# Reshaping a minibinder against a baseplate assembly protein

The surface our binder covers is a largely helical patch, mixing nonpolar and charged side chains, on a baseplate assembly protein from Pseudomonadota. All structures and effects on binding here are computed estimates, not measurements.

Target sequence: MIDLSQLPAPNVVEALDYEAILAERKARLLELWPAEEREALAARLALESDPITKLLQENAYREIVLRQRINDAARAVMLAYAREQDLDHLGANYGVPRLVGEPDNRYRHRVQQGFHRLAAAGPANAYRQHALGVSLGVVDVEVFSESPGQVTVAVLGREVRPASELSEEGAALGMALFGPAQEAGKAHAIATNDSALLRQVLLAVNADDVRPLTDHVIVRAPVVHSLSIDAVIEVLPGPDAELVRERRISALREHLASARRIGHDITRAGIIAALVEPGVHNVRLAEPQTDVVCQPGEIAAVLSITVRAEVVHA

Starting binder, 65 residues: SPSEEQIELLRDYLDSGKLNPDDIFFLLQQARDFGYPEAIRILVDYVRENGYDKDPDFQALLRLI

Predicted starting complex, target first:
Amino acid sequence: MIDLSQLPAPNVVEALDYEAILAERKARLLELWPAEEREALAARLALESDPITKLLQENAYREIVLRQRINDAARAVMLAYAREQDLDHLGANYGVPRLVGEPDNRYRHRVQQGFHRLAAAGPANAYRQHALGVSLGVVDVEVFSESPGQVTVAVLGREVRPASELSEEGAALGMALFGPAQEAGKAHAIATNDSALLRQVLLAVNADDVRPLTDHVIVRAPVVHSLSIDAVIEVLPGPDAELVRERRISALREHLASARRIGHDITRAGIIAALVEPGVHNVRLAEPQTDVVCQPGEIAAVLSITVRAEVVHA
Amino acid sequence: SPSEEQIELLRDYLDSGKLNPDDIFFLLQQARDFGYPEAIRILVDYVRENGYDKDPDFQALLRLI
Repeated sequence: MIDLSQLPAPNVVEALDYEAILAERKARLLELWPAEEREALAARLALESDPITKLLQENAYREIVLRQRINDAARAVMLAYAREQDLDHLGANYGVPRLVGEPDNRYRHRVQQGFHRLAAAGPANAYRQHALGVSLGVVDVEVFSESPGQVTVAVLGREVRPASELSEEGAALGMALFGPAQEAGKAHAIATNDSALLRQVLLAVNADDVRPLTDHVIVRAPVVHSLSIDAVIEVLPGPDAELVRERRISALREHLASARRIGHDITRAGIIAALVEPGVHNVRLAEPQTDVVCQPGEIAAVLSITVRAEVVHA
Repeated sequence: SPSEEQIELLRDYLDSGKLNPDDIFFLLQQARDFGYPEAIRILVDYVRENGYDKDPDFQALLRLI
């Protein structure tokens, strides 16, 4: 699916320059003026106080306003640029209503998916579009097939916040409850396909003409790979090492949040890169010891983040 | 599902008072993701008893359960 944000600016949207427009209007008036009087008129048009100059300035301003309105109208009918109610009208044309409170960018993506369905796009896009349309609680959807005639729709529900720095007691309890239960959690998620969100998605993908008669559709949570992050940042002398630590933890959290998608790996290199900035000499990453590789329908869950700073002299 | 031993461990940690709000938020989110109804109920009751349900982040999480 084409990333609309990467398209070059459309030619129909013009760059507007008041001074250029005013200069053109002055030049045109001189062309219409009697040739023997043009030098006198040009001298008058150099004066800001001259009534003819003021009239041309208003006309140039009026032209800018009108041409800006034309630019706005052109943007309003392009999916890449349409906003708010203009976007709503585009979505309605493709049978894709906005969810209450849905931001423009999320809605734009769903409208684009609906357009591909009308253009005979693959059935995976149709399943994905319908699953995302259920509620804002659906964060990510992966559609794949494990065997002929079977379609699996893996649904990631909304996380309220990313991983946080846990207390020793919280980390210990988290590992005791959820660490060894990854395989049991996988089986439990499959067996408890009665989650309210998963049930709503199942009803949506089985409704109307979404599901081909030959498809057997399974809707489930992703299989979770749990990990803990334990790292030491080696900071050069100068900046406050604790401030560097706090800044890099925030950067790591942003990286993990943007990478939290079904089927997305969490690599040691990605973690180390997020912890590096100017003034950091090195990063020693104790956990995870290996990359966390996610197959289709799998997602990584970070249980804890422990980052310490040490001052080193290089 | 968590074993009876794991549930008792959860209750023991909650009763200890050593878990901070970030710990509780994490545990409730994980219990939701794993589909552990008994753990969810225990943690939701704890959240309400301790007034954490007035925090916007907890309110958002509770709406997803």

Each round swaps binder residues and compares the variant with the reference, the best design so far.

## Round 1: Lys18Asp, Asp22Glu, Leu61Lys

Q: With Lys18Asp, Asp22Glu and Leu61Lys, does the binder still hold onto the target as well?

A: No, it is predicted to hold on less well, and has no reliable pose. Loop residue Lys18 rests against target Glu169, which may repel an aspartate. Lengthening Asp22 could disturb its salt bridge to target Arg161. Leu61 has no lasting target contact.

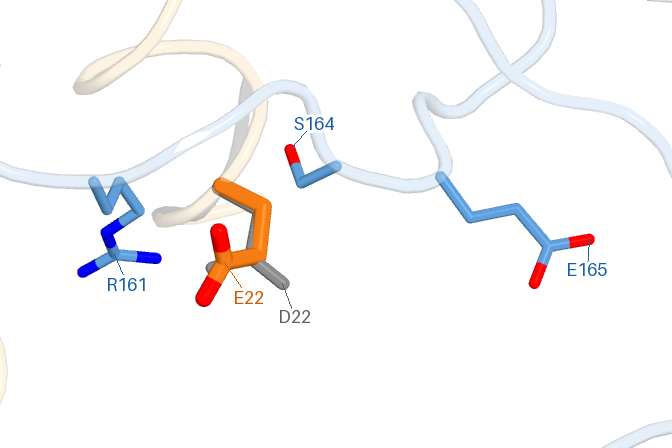
Asp22Glu overlaid on the reference pose, with the old side chain gray, the new orange, and target Arg161, Ser164 and Glu165 blue. In every panel, a dashed line is a polar contact in that particular model; the discussion ignores those that don't recur across predictions.

## Round 2: Arg41Glu

Q: Is Arg41Glu deleterious to binding?

A: No, it is predicted to be neutral. Arg41, in helix 3, has no regular target partner, which may explain the tolerance, although the variant's pose is uncertain. The reference stays.

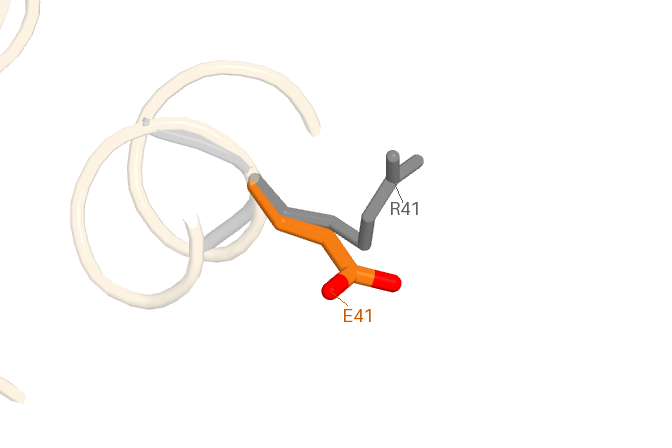
Arg41Glu overlaid on the reference pose, with no target residue nearby.

## Round 3: Leu19Phe, Phe34Tyr, Asp57Thr

Q: With Leu19Phe, Phe34Tyr and Asp57Thr, would the binder lose grip?

A: Yes, its predicted grip loosens, and its placement is unclear. Threonine removes the charge that pairs Asp57 with target Arg161. Tyrosine adds a hydroxyl near target Phe178 and Ala181, and Phe19 adds bulk beside target Glu169. Any of these could contribute.

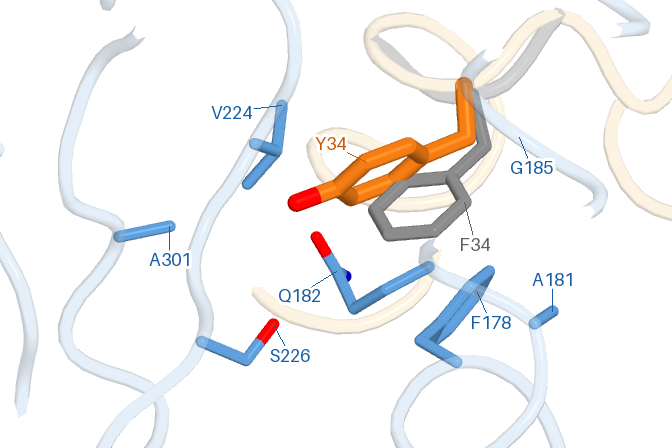
Phe34Tyr overlaid on the reference pose, near target Phe178, Ala181 and Gln182.

## Round 4: Gln30Asp, Arg32Ile, Phe34Arg

Q: Do Gln30Asp, Arg32Ile and Phe34Arg make a stronger binder or a weaker one?

A: A weaker one, by prediction, with no dependable pose. In helix 2, Gln30 and Phe34 both lie against target Phe178, while Arg32 has no stable partner. Placing charges around that nonpolar ring plausibly costs both packing and hydration.

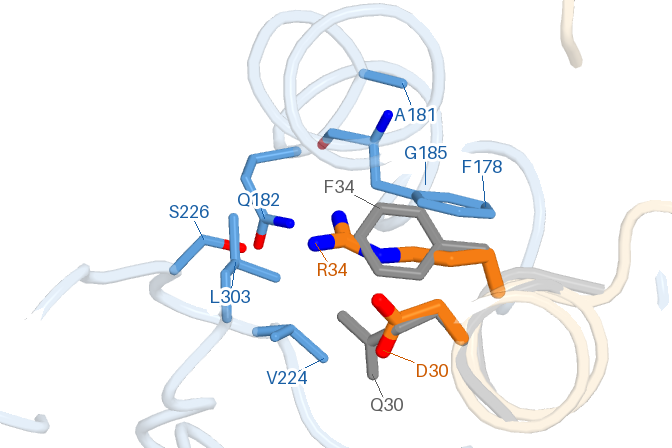
Phe34Arg and Gln30Asp overlaid on the reference pose, near target Phe178 and Ala181.

## Round 5: Ala39Leu

Q: How does Ala39Leu affect the thermodynamic favourability of binding?

A: It is predicted to be essentially unaffected. Leucine reaches from helix 3 to target Phe178, which alanine does not, but an extra contact need not bring a gain. The swap is left behind.

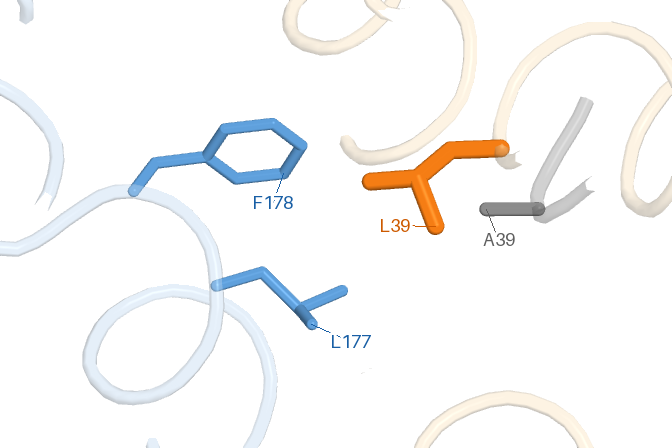
Ala39Leu beside target Leu177 and Phe178.

## Round 6: Phe25Trp, Ala31Lys

Q: Do Phe25Trp and Ala31Lys improve binding?

A: No, they are a predicted regression, leaving the pose unresolved. In helix 2, little Ala31 sits against target Phe178, where a long, charged lysine may fit poorly. Tryptophan could also upset Phe25's contact with target Arg161.

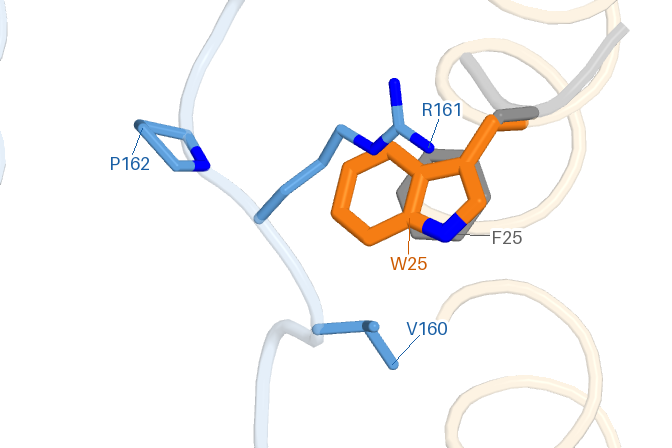
Phe25Trp overlaid on the reference pose, near target Val160, Arg161 and Pro162.

## Round 7: Leu19Ile, Phe25Tyr

Q: With Leu19Ile and Phe25Tyr, does the binder hold on as well as before?

A: No, its modelled hold is weaker. Leu19 meets target Glu169, and Phe25 meets target Arg161. Both swaps are conservative, and without a trustworthy new pose the contacts do not explain the loss.

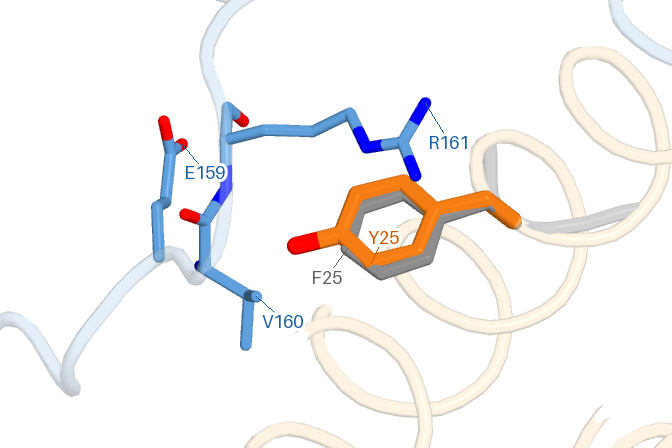
Phe25Tyr overlaid on the reference pose, near target Glu159, Val160 and Arg161.

## Round 8: Leu27Glu, Gln30Val

Q: Are Leu27Glu and Gln30Val deleterious to binding?

A: Yes, the pair is predicted to be deleterious, and no clear pose emerges. Leu27, in helix 2, leans on target Leu173, a greasy neighbour unlikely to suit glutamate. Valine may also fit differently against target Phe178. The starting design remains the reference.

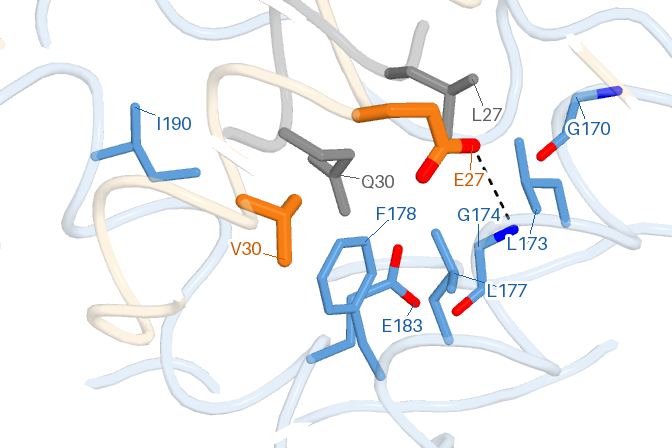
Leu27Glu and Gln30Val with target Leu173, Leu177 and Phe178.

## Round 9: Asn20Ser, Leu27Met, Gln30Leu

Q: Would Asn20Ser, Leu27Met and Gln30Leu loosen the binder's grip?

A: No, its predicted grip tightens greatly. Flexible Met27 keeps the contact with target Leu173 and adds Gly174, where the lack of a side chain leaves room. Leu30 keeps target Phe178 and adds Leu303. Loop residue 20 gives up a glancing touch on target Ser167.

The pose also shifts, pairing binder Asp33 with target Arg260, though binder Arg32 comes near that like charge. No single swap can take the credit, and all three enter the new reference.

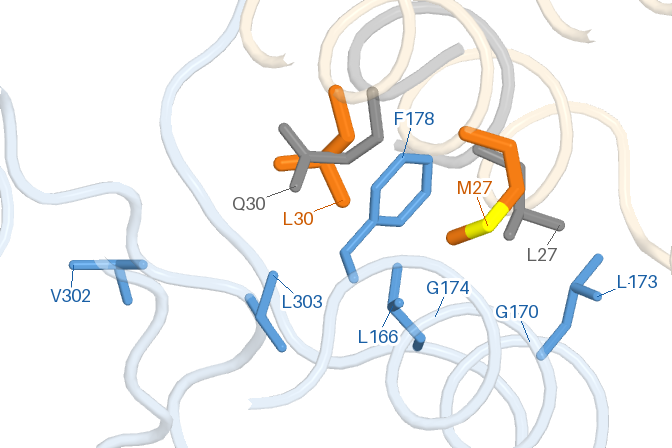
Leu27Met and Gln30Leu with target Leu173, Gly174, Phe178 and Leu303.

## Round 10: Gln29Met

Q: Is the Gln29Met variant a stronger binder than the reference, or a weaker one?

A: A stronger one, by prediction. In helix 2, Gln29 touches target Glu159 and hydrogen-bonds to the backbone of Val160 and Arg161. Methionine instead settles on target Leu202 as the pose moves again, and binder Asp22 and Phe25 trade target Arg161 for Arg199. Nonpolar packing in this new seating seems to outweigh the lost hydrogen bonds. Met29 is carried forward.

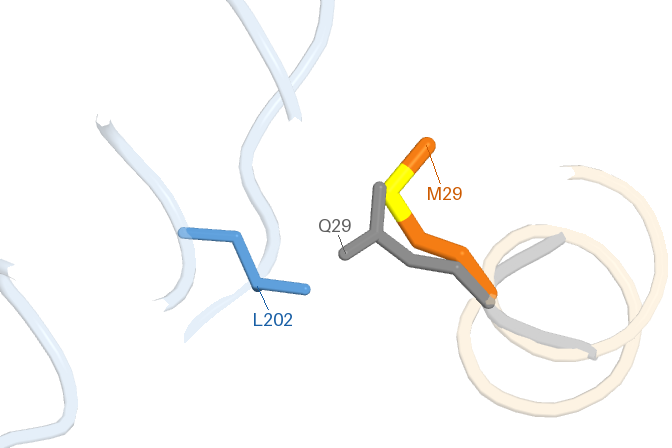
Gln29Met beside target Leu202, with the old binder overlaid on the new pose.

## Round 11: Leu30Ile, Phe34Asp, Ala60Asp

Q: How do Leu30Ile, Phe34Asp and Ala60Asp affect the favourability of binding?

A: It drops sharply in the prediction. Phe34 covers target Phe178, Ala181 and His188. Aspartate abandons them, gaining a salt bridge to target Lys186 but approaching the negative Glu183. That exchange is a plausible cause, since residue 30 still meets target Phe178 and residue 60 still only grazes target Leu203.

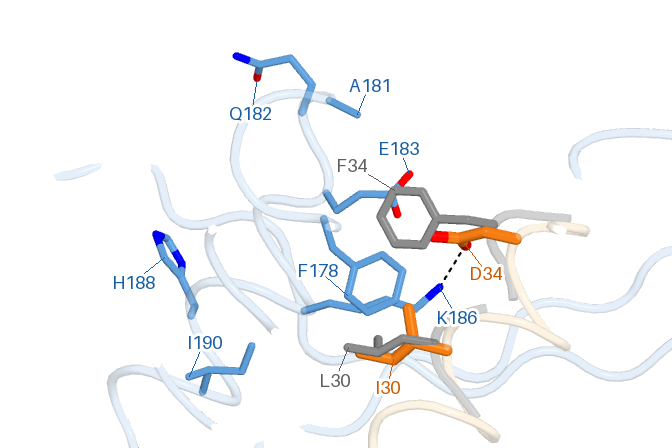
Phe34Asp and Leu30Ile with target Phe178, Glu183 and Lys186.

## Round 12: Arg32His, Tyr36Ile

Q: Do Arg32His and Tyr36Ile represent an improvement?

A: No, a large predicted regression, with no reliable placement. In the reference, Arg32 now lies along target His216 and hydrogen-bonds to the Val217 backbone, while loop residue Tyr36 touches target Phe178. The shorter replacements may not reach these partners.

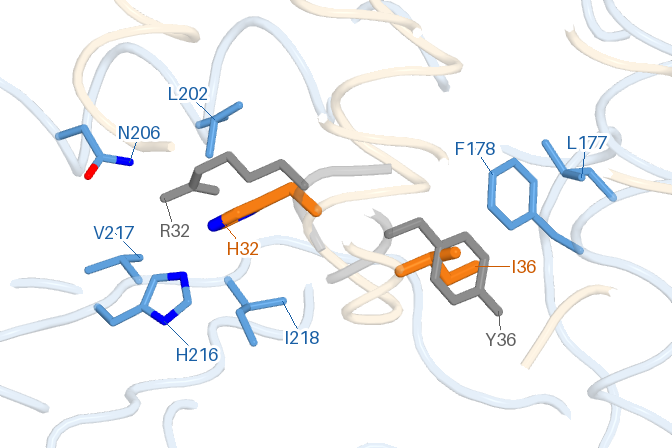
Arg32His and Tyr36Ile with target Phe178, His216 and Val217.

## Round 13: Leu30Gln, Asp33Asn

Q: With Leu30Gln and Asp33Asn, does the binder hold on as well?

A: Yes, and it is predicted to hold on better. The restored Gln30 still meets target Phe178. Asn33 keeps aspartate's contact with target Ile218 and adds a hydrogen bond to the Val219 backbone. A neutral amide, able to donate as well as accept, may suit this strand better. Both swaps join the reference.

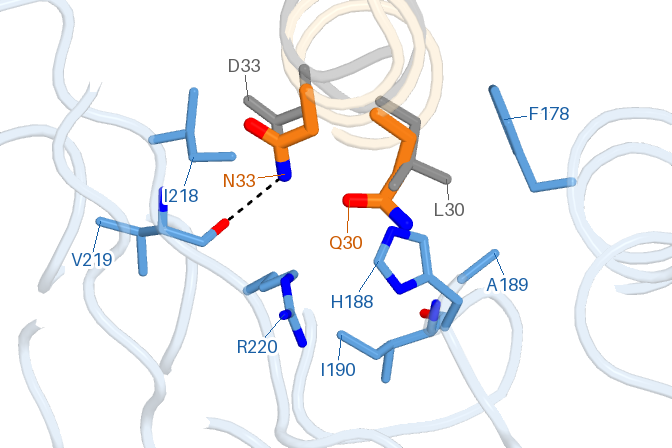
Asp33Asn and Leu30Gln with target Phe178, Ile218 and Val219.

## Round 14: Gln30Leu, Leu62Ile

Q: Are Gln30Leu and Leu62Ile deleterious?

A: No, their computed effect is neutral, so the reference stands. Either side chain at position 30 contacts target Phe178, and neither at position 62, in helix 4, engages the target. This hints that Asn33 drives the previous gain.

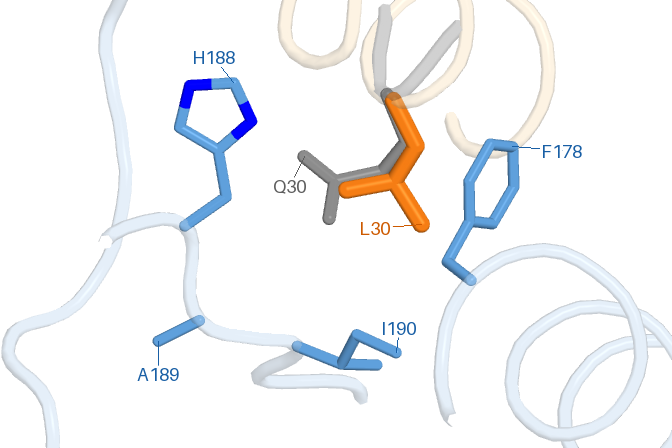
Gln30Leu with target Phe178, His188 and Ile190.

## Round 15: Phe26Tyr, Arg32Tyr, Asn33Gln

Q: With Phe26Tyr, Arg32Tyr and Asn33Gln, would the binder lose grip?

A: Yes, its predicted grip loosens greatly. Phe26, in helix 2, nestles among target Leu166, Ile190, Ala191 and Ser195. Tyrosine retains only Leu166, perhaps because its hydroxyl fits poorly. Tyr32 loses the hydrogen bond to target Val217, whereas Gln33 preserves the one to target Val219, making the first two swaps likelier causes.

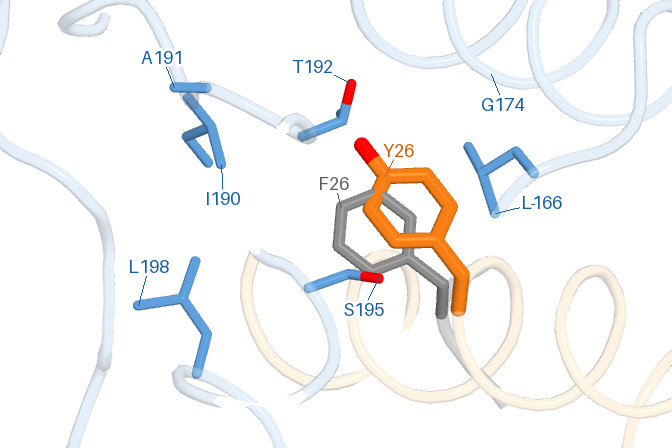
Phe26Tyr with target Leu166, Ile190, Ala191 and Ser195.

## What this target wants

The best design comes from round 13 and is predicted to bind far better than the start. It carries Asn20Ser, Leu27Met, Gln29Met and Asp33Asn.

Final sequence: SPSEEQIELLRDYLDSGKLSPDDIFFMLMQARNFGYPEAIRILVDYVRENGYDKDPDFQALLRLI

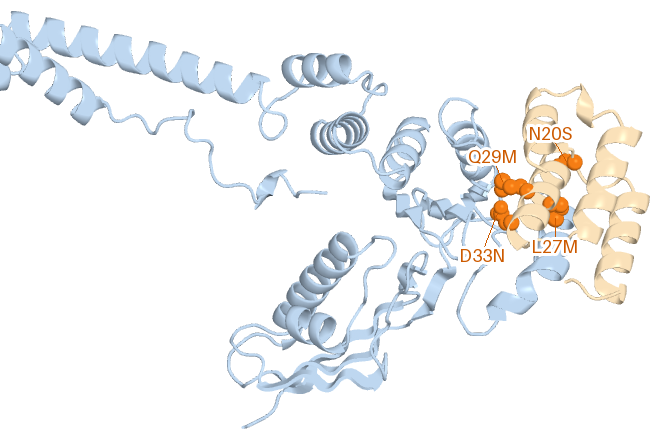
The final complex, with the target pale blue, the binder pale orange and the changed side chains as orange spheres.

The predictions favour an interface carried by binder helix 2, with a nonpolar centre: Phe26 near target Ile190, Met27 over target Leu173 and Gly174, and Met29 against target Leu198 and Leu202. Binder Phe34 and Tyr36 supply aromatic rings around target Phe178, alongside either glutamine or leucine at position 30.

Around that centre, they favour matched polar groups. Binder Arg32 and Asn33 hydrogen-bond to the target's strand backbone, binder Asp23 bonds to target Ser167, and binder Asp22 and Asp57 pair with target Arg199.

They disfavour charges at binder positions 27, 30, 31 and 34, tyrosine at 26, and replacements that sacrifice Arg32's backbone bond. These cautions come from combined swaps, so each remains an inference.